# Variants of a nanobody against Roseburia SigM

The target is SigM, an RNA polymerase sigma factor from Roseburia; the sequence used here may represent one domain of it. The binder is a nanobody (VHH) of 115 residues.

Target sequence: MNKQLLEHYIEAYGTDIYSFCIRLTQNRELAEELYQDTFLAMCEKEDWKEEENVKSYLLGITIKLWQNRKRKFAWRKRIAAEIPLSKEQGLEAFSADENLEQHMVSKEEQEAVWKAVYKLPEQLRIVILLYYMEDFKVAEIAEKLSLSISNVKSKLMRARRYLKQELEDFII

Starting nanobody: QLQLVESGGGLVQAGGSMRLSCAASRNIDLYYFGWHRQAPGKQRELVAKILFSSTNYADSVKGRFTISRDNTKNTVYLQMNSLKVEDTAVYYCAAIDLLIGQTYWGQGTQVTVSS

Backbone model:
């Protein structure tokens, strides 16, 4: 993949992929690494075809990399040579919509939601983010994760139940 | 992406009742919902909001309006009783995705209360 095409995809999809990484990991350093690794892995694919859903393809890479993070220890040994990041990037992704005049939800409520999402088992968290954040249909999630439709529905139901229990006492 | 379609608006006599519906294109369990209204020449204002079973109302409609949700039908309702001429407005359904904070709006439905 040439540099100009990669730059195009970063411009077109980078913010969405980064936001997903932040919400999945809730750790700025991990999210930045996962984001970079996602686009690097895309560059290594020679048989990639643009007419496919590019966002779905990138999220598939992201999820696979995150689930296979058994190699975490190896990358920690190389951290000193990596990009030094010290600015406020990940936290602004949590405060999307801060400019709306008709706010219904406080930032404290949003933070409580994200804490509850982080407590979800990883498999439930991935499914709930794909469904609610990325607007995937159940069948698309099943195909992307190689799960049955029934299994995806069960994971969504369990995740919704957990989040409702954690958050149902919130006073608007 | 979530789509919201309002219905149930129209013309009603003062003192009457009307129910608005907001049908969502996806499961709504993890969304804040609100009804907003905008009268001609005025700013849009929040009328009622609901998250799970918790509700809140603007003072101007408290005791007259009731927001509710039916998650099996992916629908949110606004029951409006004891309507007044000043309730005349375009009513908008709004939803906020709890996970990303993204706000979604319907196209609005006109409610006209005649004396």
């Amino acid at each position: 993949m040439n540099k100009q095409l990669l730059e195009h995809y970063i411009e077109a999809y980078g913010t969405d992929i980064y936001s997903f990484c932040i919400r999945l990991t809730q750790n700025r350093e991990l999210a930045e690494e996962l984001y970079q690794d996602t686009f690097l892995a895309m560059c290594e694919k020679e048989d990639w075809k643009e007419e496919e859903n590019v966002k779905s393809y990138l999220l598939g890479i992201t999820i696979k990399l995150w689930q296979n993070r058994k190699r975490k220890f190896a990358w920690r040994k190389r951290i000193a040579a990596e990009i030094p990041l010290s600015k406020e990037q990940g936290l602004e992704a949590f405060s999307a919509d801060e400019n709306l005049e008709q706010h219904m939800v406080s930032k404290e409520e949003q933070e409580a939601v994200w804490k509850a999402v982080y407590k979800l088992p990883e498999q439930l968290r991935i499914v709930i983010l794909l469904y609610y954040m990325e607007d995937f249909k159940v069948a698309e999630i099943a195909e992307k994760l190689s799960l049955s439709i029934s299994n995806v529905k069960s994971k969504l139901m369990r995740a919704r139940r957990y989040l409702k229990q954690e958050l149902e006492d919130f006073i608007i | 992406q979530l789509q919201l379609v309002e219905s149930g608006g129209g013309l009603v006599q003062a003192g009457g009742s009307m129910r608005l519906s907001c049908a969502a294109s996806r499961n709504i369990d993890l969304y804040y919902f609100g009804w907003h209204r905008q009268a001609p020449g005025k700013q849009r204002e929040l009328v009622a909001k609901i998250l799970f079973s918790s509700t809140n109302y603007a003072d101007s409609v408290k005791g007259r309006f009731t927001i509710s949700r039916d998650n099996t039908k992916n629908t949110v309702y606004l029951q409006m009783n004891s309507l007044k001429v000043e309730d005349t407005a375009v009513y908008y359904c709004a939803a906020i995705d709890l996970l990303i904070g993204q706000t979604y709006w319907g196209q609005g439905t006109q409610v006209t209360v005649s004396s």

The site on SigM combines helical residues, including V113, Y131, Y132, M133, R160 and L163, with loop residues such as M104, V105 and D135. Numbering is sequential along each chain and follows no antibody scheme.

All structures and binding effects described here are computed, not measured. Each round compares a variant with the baseline, the best design up to that point.

## Round 1: F33M and I100N

Together, F33M in CDR1 and I100N in CDR3 are predicted to strengthen binding, and both enter the baseline. Position 33 only grazes target M104 with either side chain. Binder I100 rests against target R23 and M133, whereas N100 leaves R23, stays against M133 and hydrogen bonds to its backbone. Binder L99 also gains target L129. This round cannot apportion the benefit between the mutations.

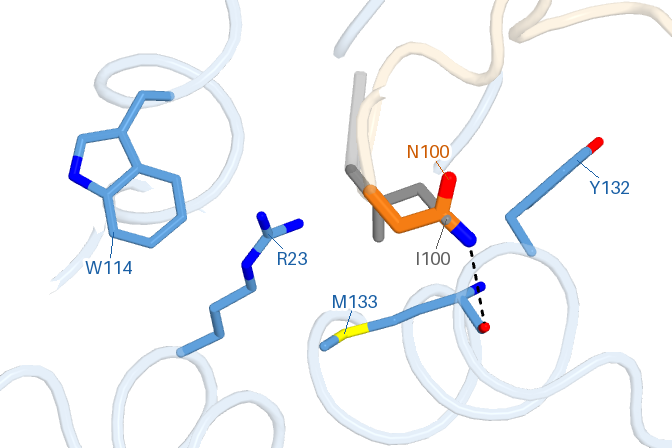
I100N, with the old side chain in gray, the new one in orange and target R23, W114, Y132 and M133 in blue. Each close-up shows one of several predicted models, with close polar atoms joined by dashes; the description keeps to bonds found in a majority of the models.

## Round 2: D97W

D97W in CDR3 is predicted to weaken binding greatly and is discarded. The aspartate skims target Y132 and M133, while tryptophan packs against both and hydrogen bonds to the Y132 backbone. However, binder L99 exchanges target I128, L129 and Y132 for V113 and W114. The bulky ring may gain its contacts at the expense of a neighbor's fit.

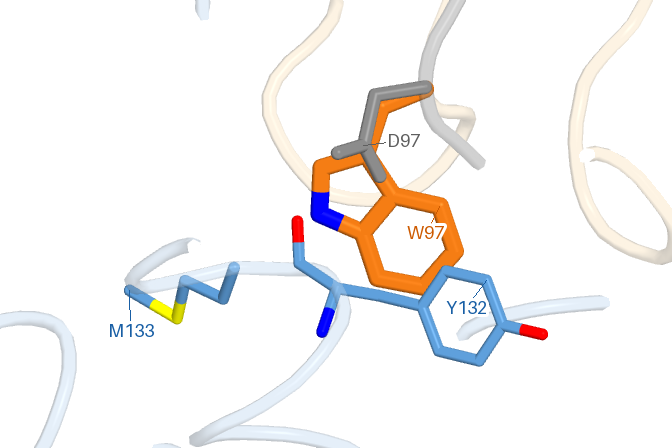
D97W beside target Y132 and M133.

## Round 3: I96L

The CDR3 mutation I96L is predicted to strengthen binding and is carried forward. Both isomers lie against target M104 and V105, and binder Y32 now reaches target I171. Leucine branches farther from the backbone and may fit this nonpolar loop more comfortably, although its unchanged partners leave the reason uncertain.

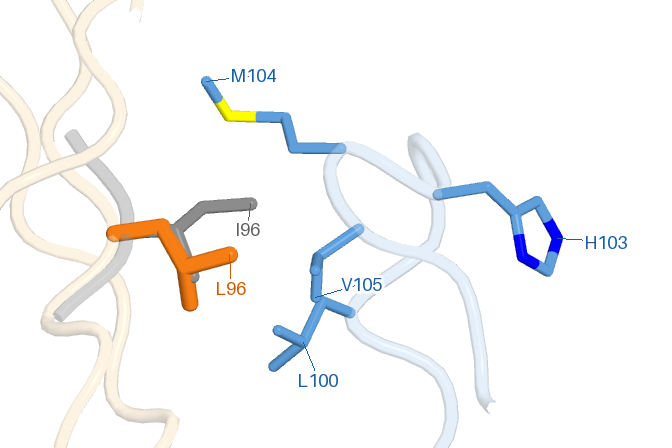
I96L with target L100, H103, M104 and V105.

## Round 4: D29Q

With D29Q in CDR1, binding is predicted to weaken, so the baseline keeps aspartate. Either residue lies against target R160. Glutamine plausibly gives up attraction to the arginine's positive charge without offering much nonpolar surface in return.

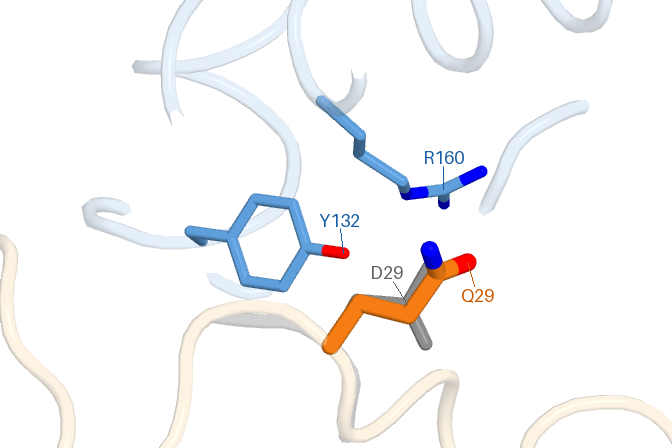
D29Q near target Y132 and R160.

## Round 5: L99M and T103I

Pairing L99M with T103I, both in CDR3, leaves predicted binding about the same, and neither is kept. Binder L99 contacts target I128, L129, Y132 and M133, and its backbone hydrogen bonds to R23. Methionine retains only Y132 and M133 but adds V117. Binder position 103, previously without a stable partner, meets target M104. The mutations may each be neutral or may offset one another.

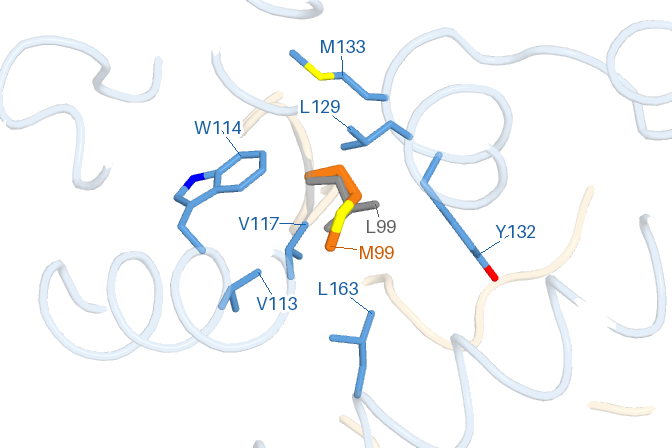
L99M among target residues including V117, L129, Y132 and M133.

## Round 6: R26H

R26H in CDR1 is predicted to weaken binding and is set aside. Arginine lies along target Y131 and D135, forms a salt bridge with D135 and hydrogen bonds to the backbones of Y131 and F136. Histidine merely brushes Y131, probably because a shorter, largely neutral side chain cannot sustain this polar network.

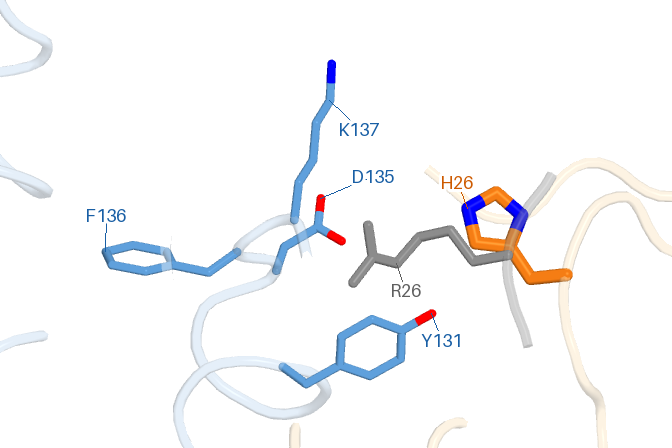
R26H with target Y131, D135, F136 and K137.

## Round 7: N100D

Predicted binding is essentially unchanged by N100D in CDR3, and asparagine stays. Aspartate still touches target M133 but loses the hydrogen bond to its backbone, consistent with the removal of an amide donor. That bond therefore appears dispensable here.

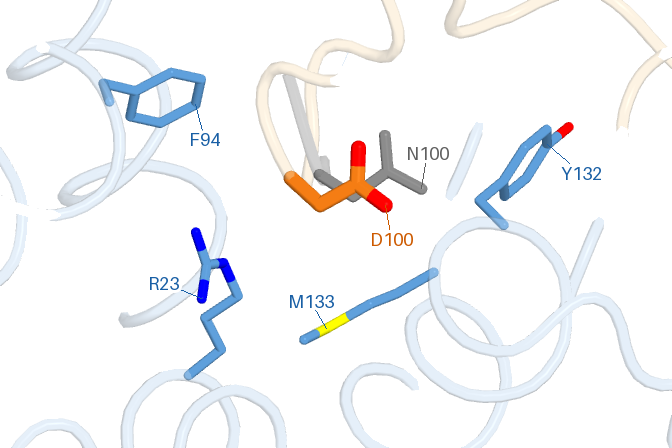
N100D near target R23, F94, Y132 and M133.

## Round 8: L51S and L99I

Combining L51S in CDR2 with L99I in CDR3 is predicted to weaken binding, so both leucines remain. Serine preserves the contact with target I171. Isoleucine keeps target Y132 but loses I128, L129, M133 and the hydrogen bond to R23. A poorer fit of the β-branched side chain is plausible, though L51S may share responsibility.

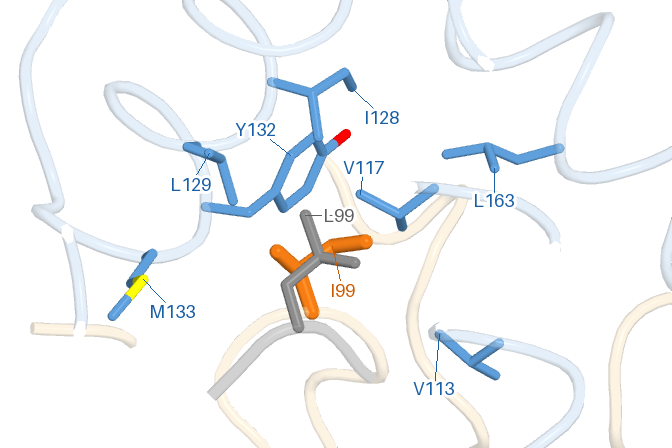
L99I among target residues including I128, L129, Y132 and M133.

## Round 9: M33F

M33F, which restores the starting CDR1 residue, is predicted to weaken binding and is not adopted. This isolates part of round 1 and supports methionine in the current baseline. Both residues scarcely reach target M104, so direct contacts do not explain the preference; packing within the nanobody might.

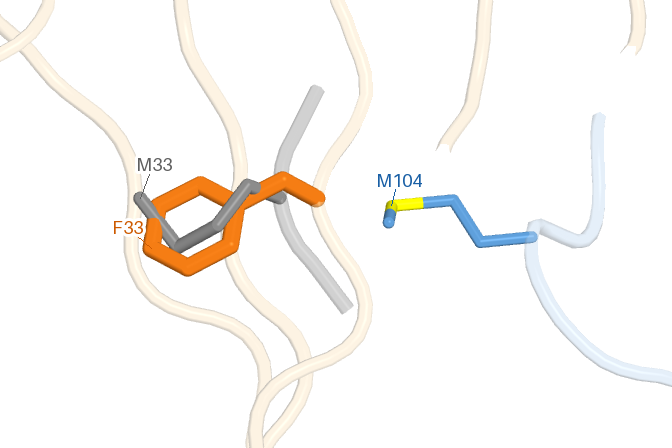
M33F beside target M104.

## Round 10: L30F

In CDR1, L30F is predicted to weaken binding, and the baseline stands. Both residues contact target Y132 and L163, but phenylalanine trades I128 for R160. Binder N27 and D29 meanwhile lose their packing against that arginine, suggesting that the larger ring disturbs the surrounding loop.

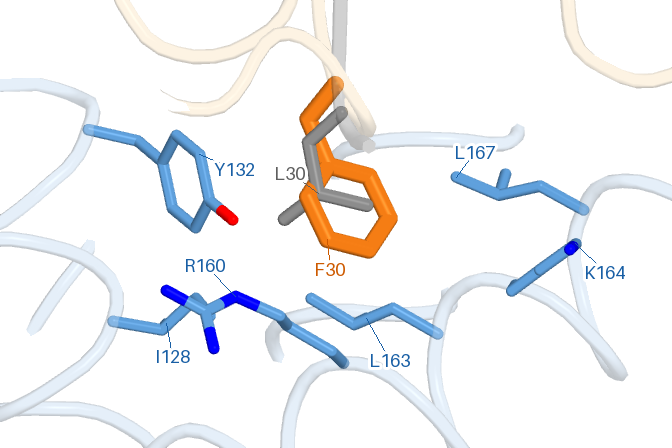
L30F with target residues including I128, Y132, R160 and L163.

## Round 11: R26W and Y31I

The CDR1 pair R26W and Y31I is predicted to weaken binding and is dropped. Tryptophan still covers target Y131 and D135, but without arginine's salt bridge or its hydrogen bonds to the target backbone. Isoleucine, like tyrosine, contacts target Y132. The polar losses echo round 6, although the effect of Y31I cannot be separated.

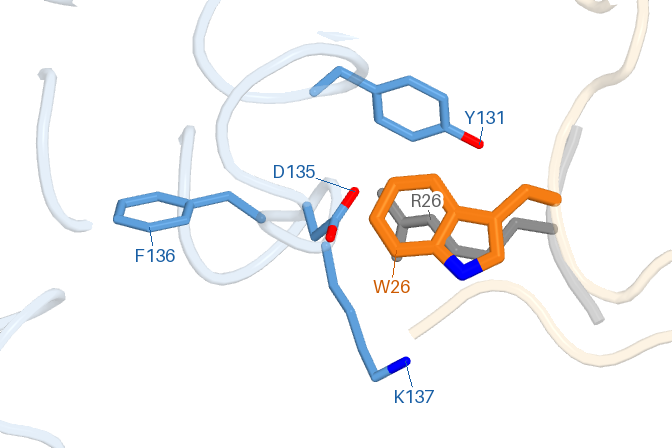
R26W with target Y131, D135, F136 and K137.

## Round 12: L99R

L99R in CDR3 is predicted to weaken binding severely and is rejected. The variant cannot be placed reliably on the target, so its contacts are unknown. Leucine sits among target I128, L129, Y132 and M133, a largely hydrophobic patch where burying a charge would probably be costly.

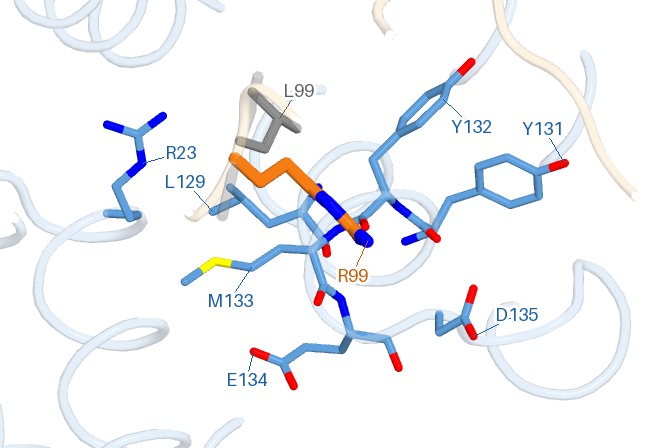
L99R laid onto the baseline's pose, near target residues including R23, L129, Y132 and M133.

## Round 13: D29L

D29L in CDR1 is predicted to strengthen binding and joins the baseline. Target R160 remains the partner, and leucine may pack against its aliphatic stem well enough to outweigh the lost charge, as polar glutamine apparently does not. Changes elsewhere may also matter: binder Y104 gains a hydrogen bond to target D135 and binder L98 reaches target V105, while binder L30 loses target I128.

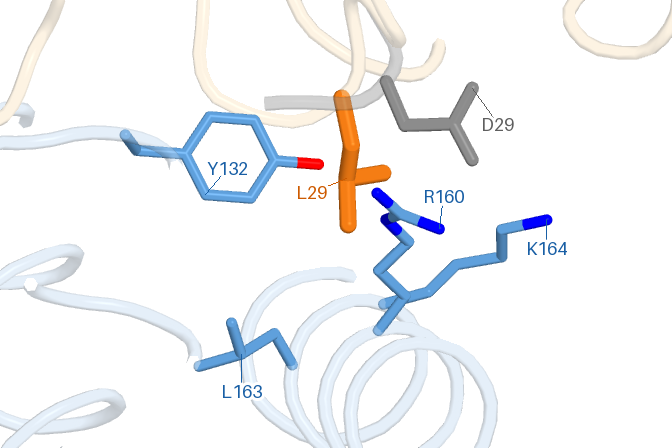
D29L near target Y132, R160, L163 and K164.

## Round 14: L29Y and M33V

When L29Y and M33V are combined in CDR1, binding is predicted to weaken, and neither is retained. Tyrosine touches target Y132 as well as R160, while valine, like methionine, hardly meets target M104. The nanobody shifts on the target, and its R26 loses packing against target Y131 and D135. Either mutation could drive this movement.

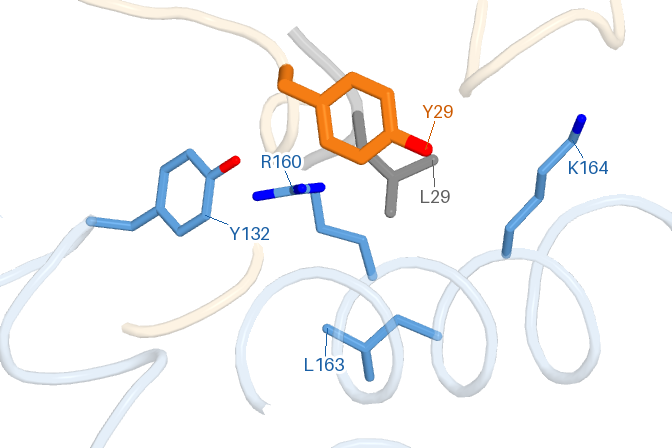
L29Y near target Y132, R160, L163 and K164.

## Round 15: G34S and L96Y

G34S in CDR1 and L96Y in CDR3 are jointly predicted to strengthen binding, and both are carried forward. Serine settles against target M104, which glycine only grazes. Tyrosine keeps leucine's contacts with target M104 and V105 and extends to target L100. The larger side chains seem to cover this loop more fully, but their individual contributions are unresolved.

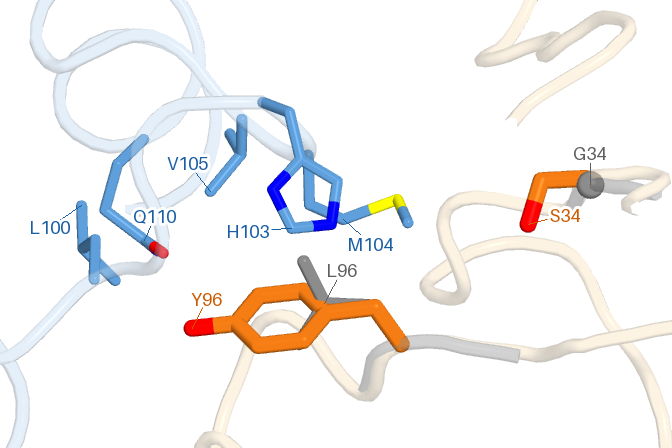
L96Y and G34S with target L100, H103, M104, V105 and Q110.

## Round 16: L30F and Q102G

L30F in CDR1, now accompanied by Q102G in CDR3, is predicted to weaken binding greatly, leaving the baseline unchanged. Phenylalanine adds target V113, V117 and I128 to leucine's partners, Y132 and L163, yet binder R26 loses its hydrogen bonds to the backbones of target Y131 and F136. Binder position 102 has no lasting target contact either way. The ring may again disturb CDR1, and glycine could also loosen CDR3.

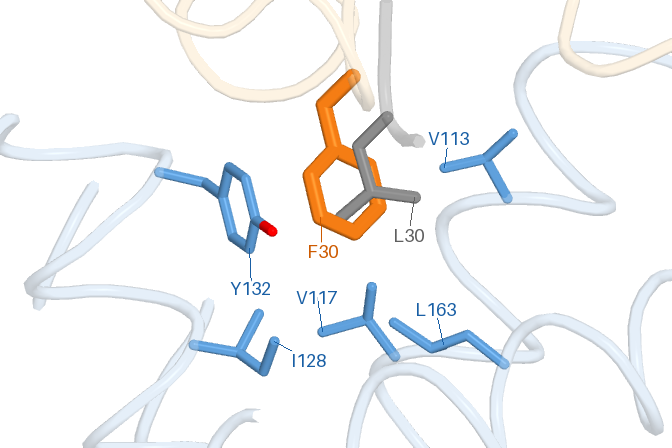
L30F among target V113, V117, I128, Y132 and L163.

## Round 17: N27L

On its own, N27L in CDR1 is predicted to weaken binding sharply and is not kept. The asparagine side chain hydrogen bonds to target Y132 and R160. Leucine lies against target Y131 and L156, loses R160 and can hydrogen bond only through its backbone. Since the two residues are similar in size, the amide's polar contacts are probably what matters.

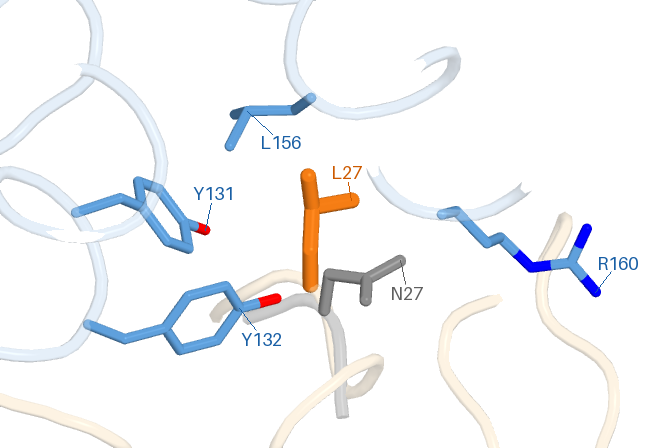
N27L with target Y131, Y132, L156 and R160.

## Round 18: Y96L and L98I

The CDR3 mutations Y96L and L98I are together predicted to weaken binding greatly, and both are discarded. Leucine at position 96 retains target V105 but loses L100 and M104. At position 98, isoleucine keeps target V113 and the hydrogen bond from its own backbone to target Q110, but packs against Q110 in place of V105. Both positions thus lose contact with the same target loop, which may explain the size of the effect.

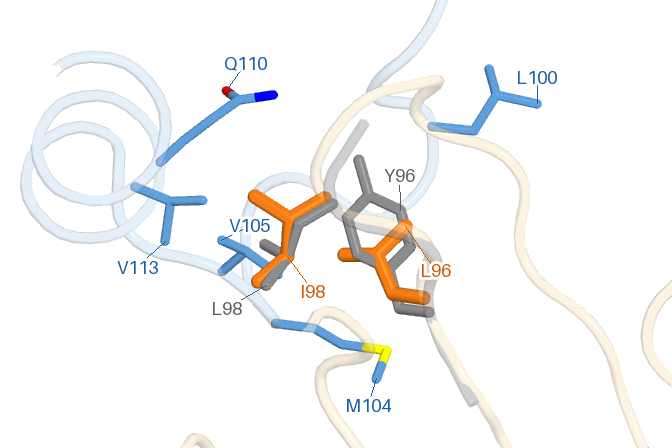
L98I and Y96L with target L100, M104, V105, Q110 and V113.

## The design carrying D29L, F33M, G34S, I96Y and I100N

The baseline established in round 15 ranks highest in the series. It is predicted to bind far more strongly than the starting nanobody, and its interface is modelled with confidence.

Final nanobody: QLQLVESGGGLVQAGGSMRLSCAASRNILLYYMSWHRQAPGKQRELVAKILFSSTNYADSVKGRFTISRDNTKNTVYLQMNSLKVEDTAVYYCAAYDLLNGQTYWGQGTQVTVSS

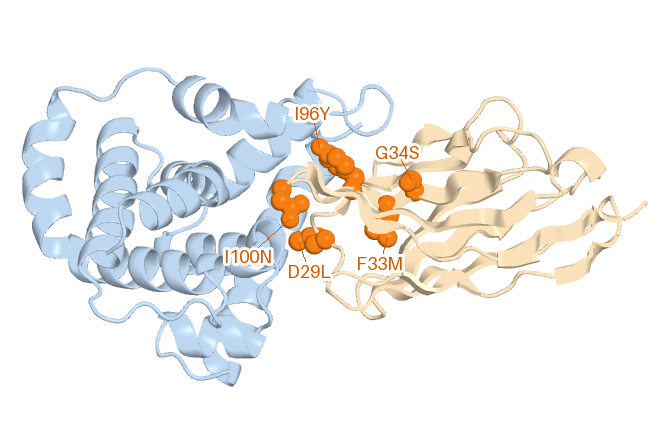
The final complex, with the target in pale blue, the binder in pale orange and side chains that differ from the start as orange spheres.

The predictions favor a binder with polar anchors beside closely fitted hydrophobic residues. In CDR1, the anchors are R26, which hydrogen bonds to the target backbone at Y131 and F136, and N27, which bonds to target Y132 and R160. Leucine is preferred at binder position 29, against target R160, and at position 30, against target Y132 and L163. Position 99 suits leucine, or possibly methionine, against target Y132 and M133.

The target loop around M104 and V105 is best covered by binder S34, Y96 and L98, a preference that rests on paired mutations. Methionine is favored over phenylalanine at binder position 33, and position 100 accepts asparagine or aspartate. Binder Y32, K49, F52, S54 and Y104 also contact the target, but alternatives there are untested.

The predictions argue against replacing the polar anchors, putting arginine at binder position 99, or placing large aromatic rings at positions 30 and 97. On this surface, extra contacts at one position appear to be of little value when they displace those of its neighbors.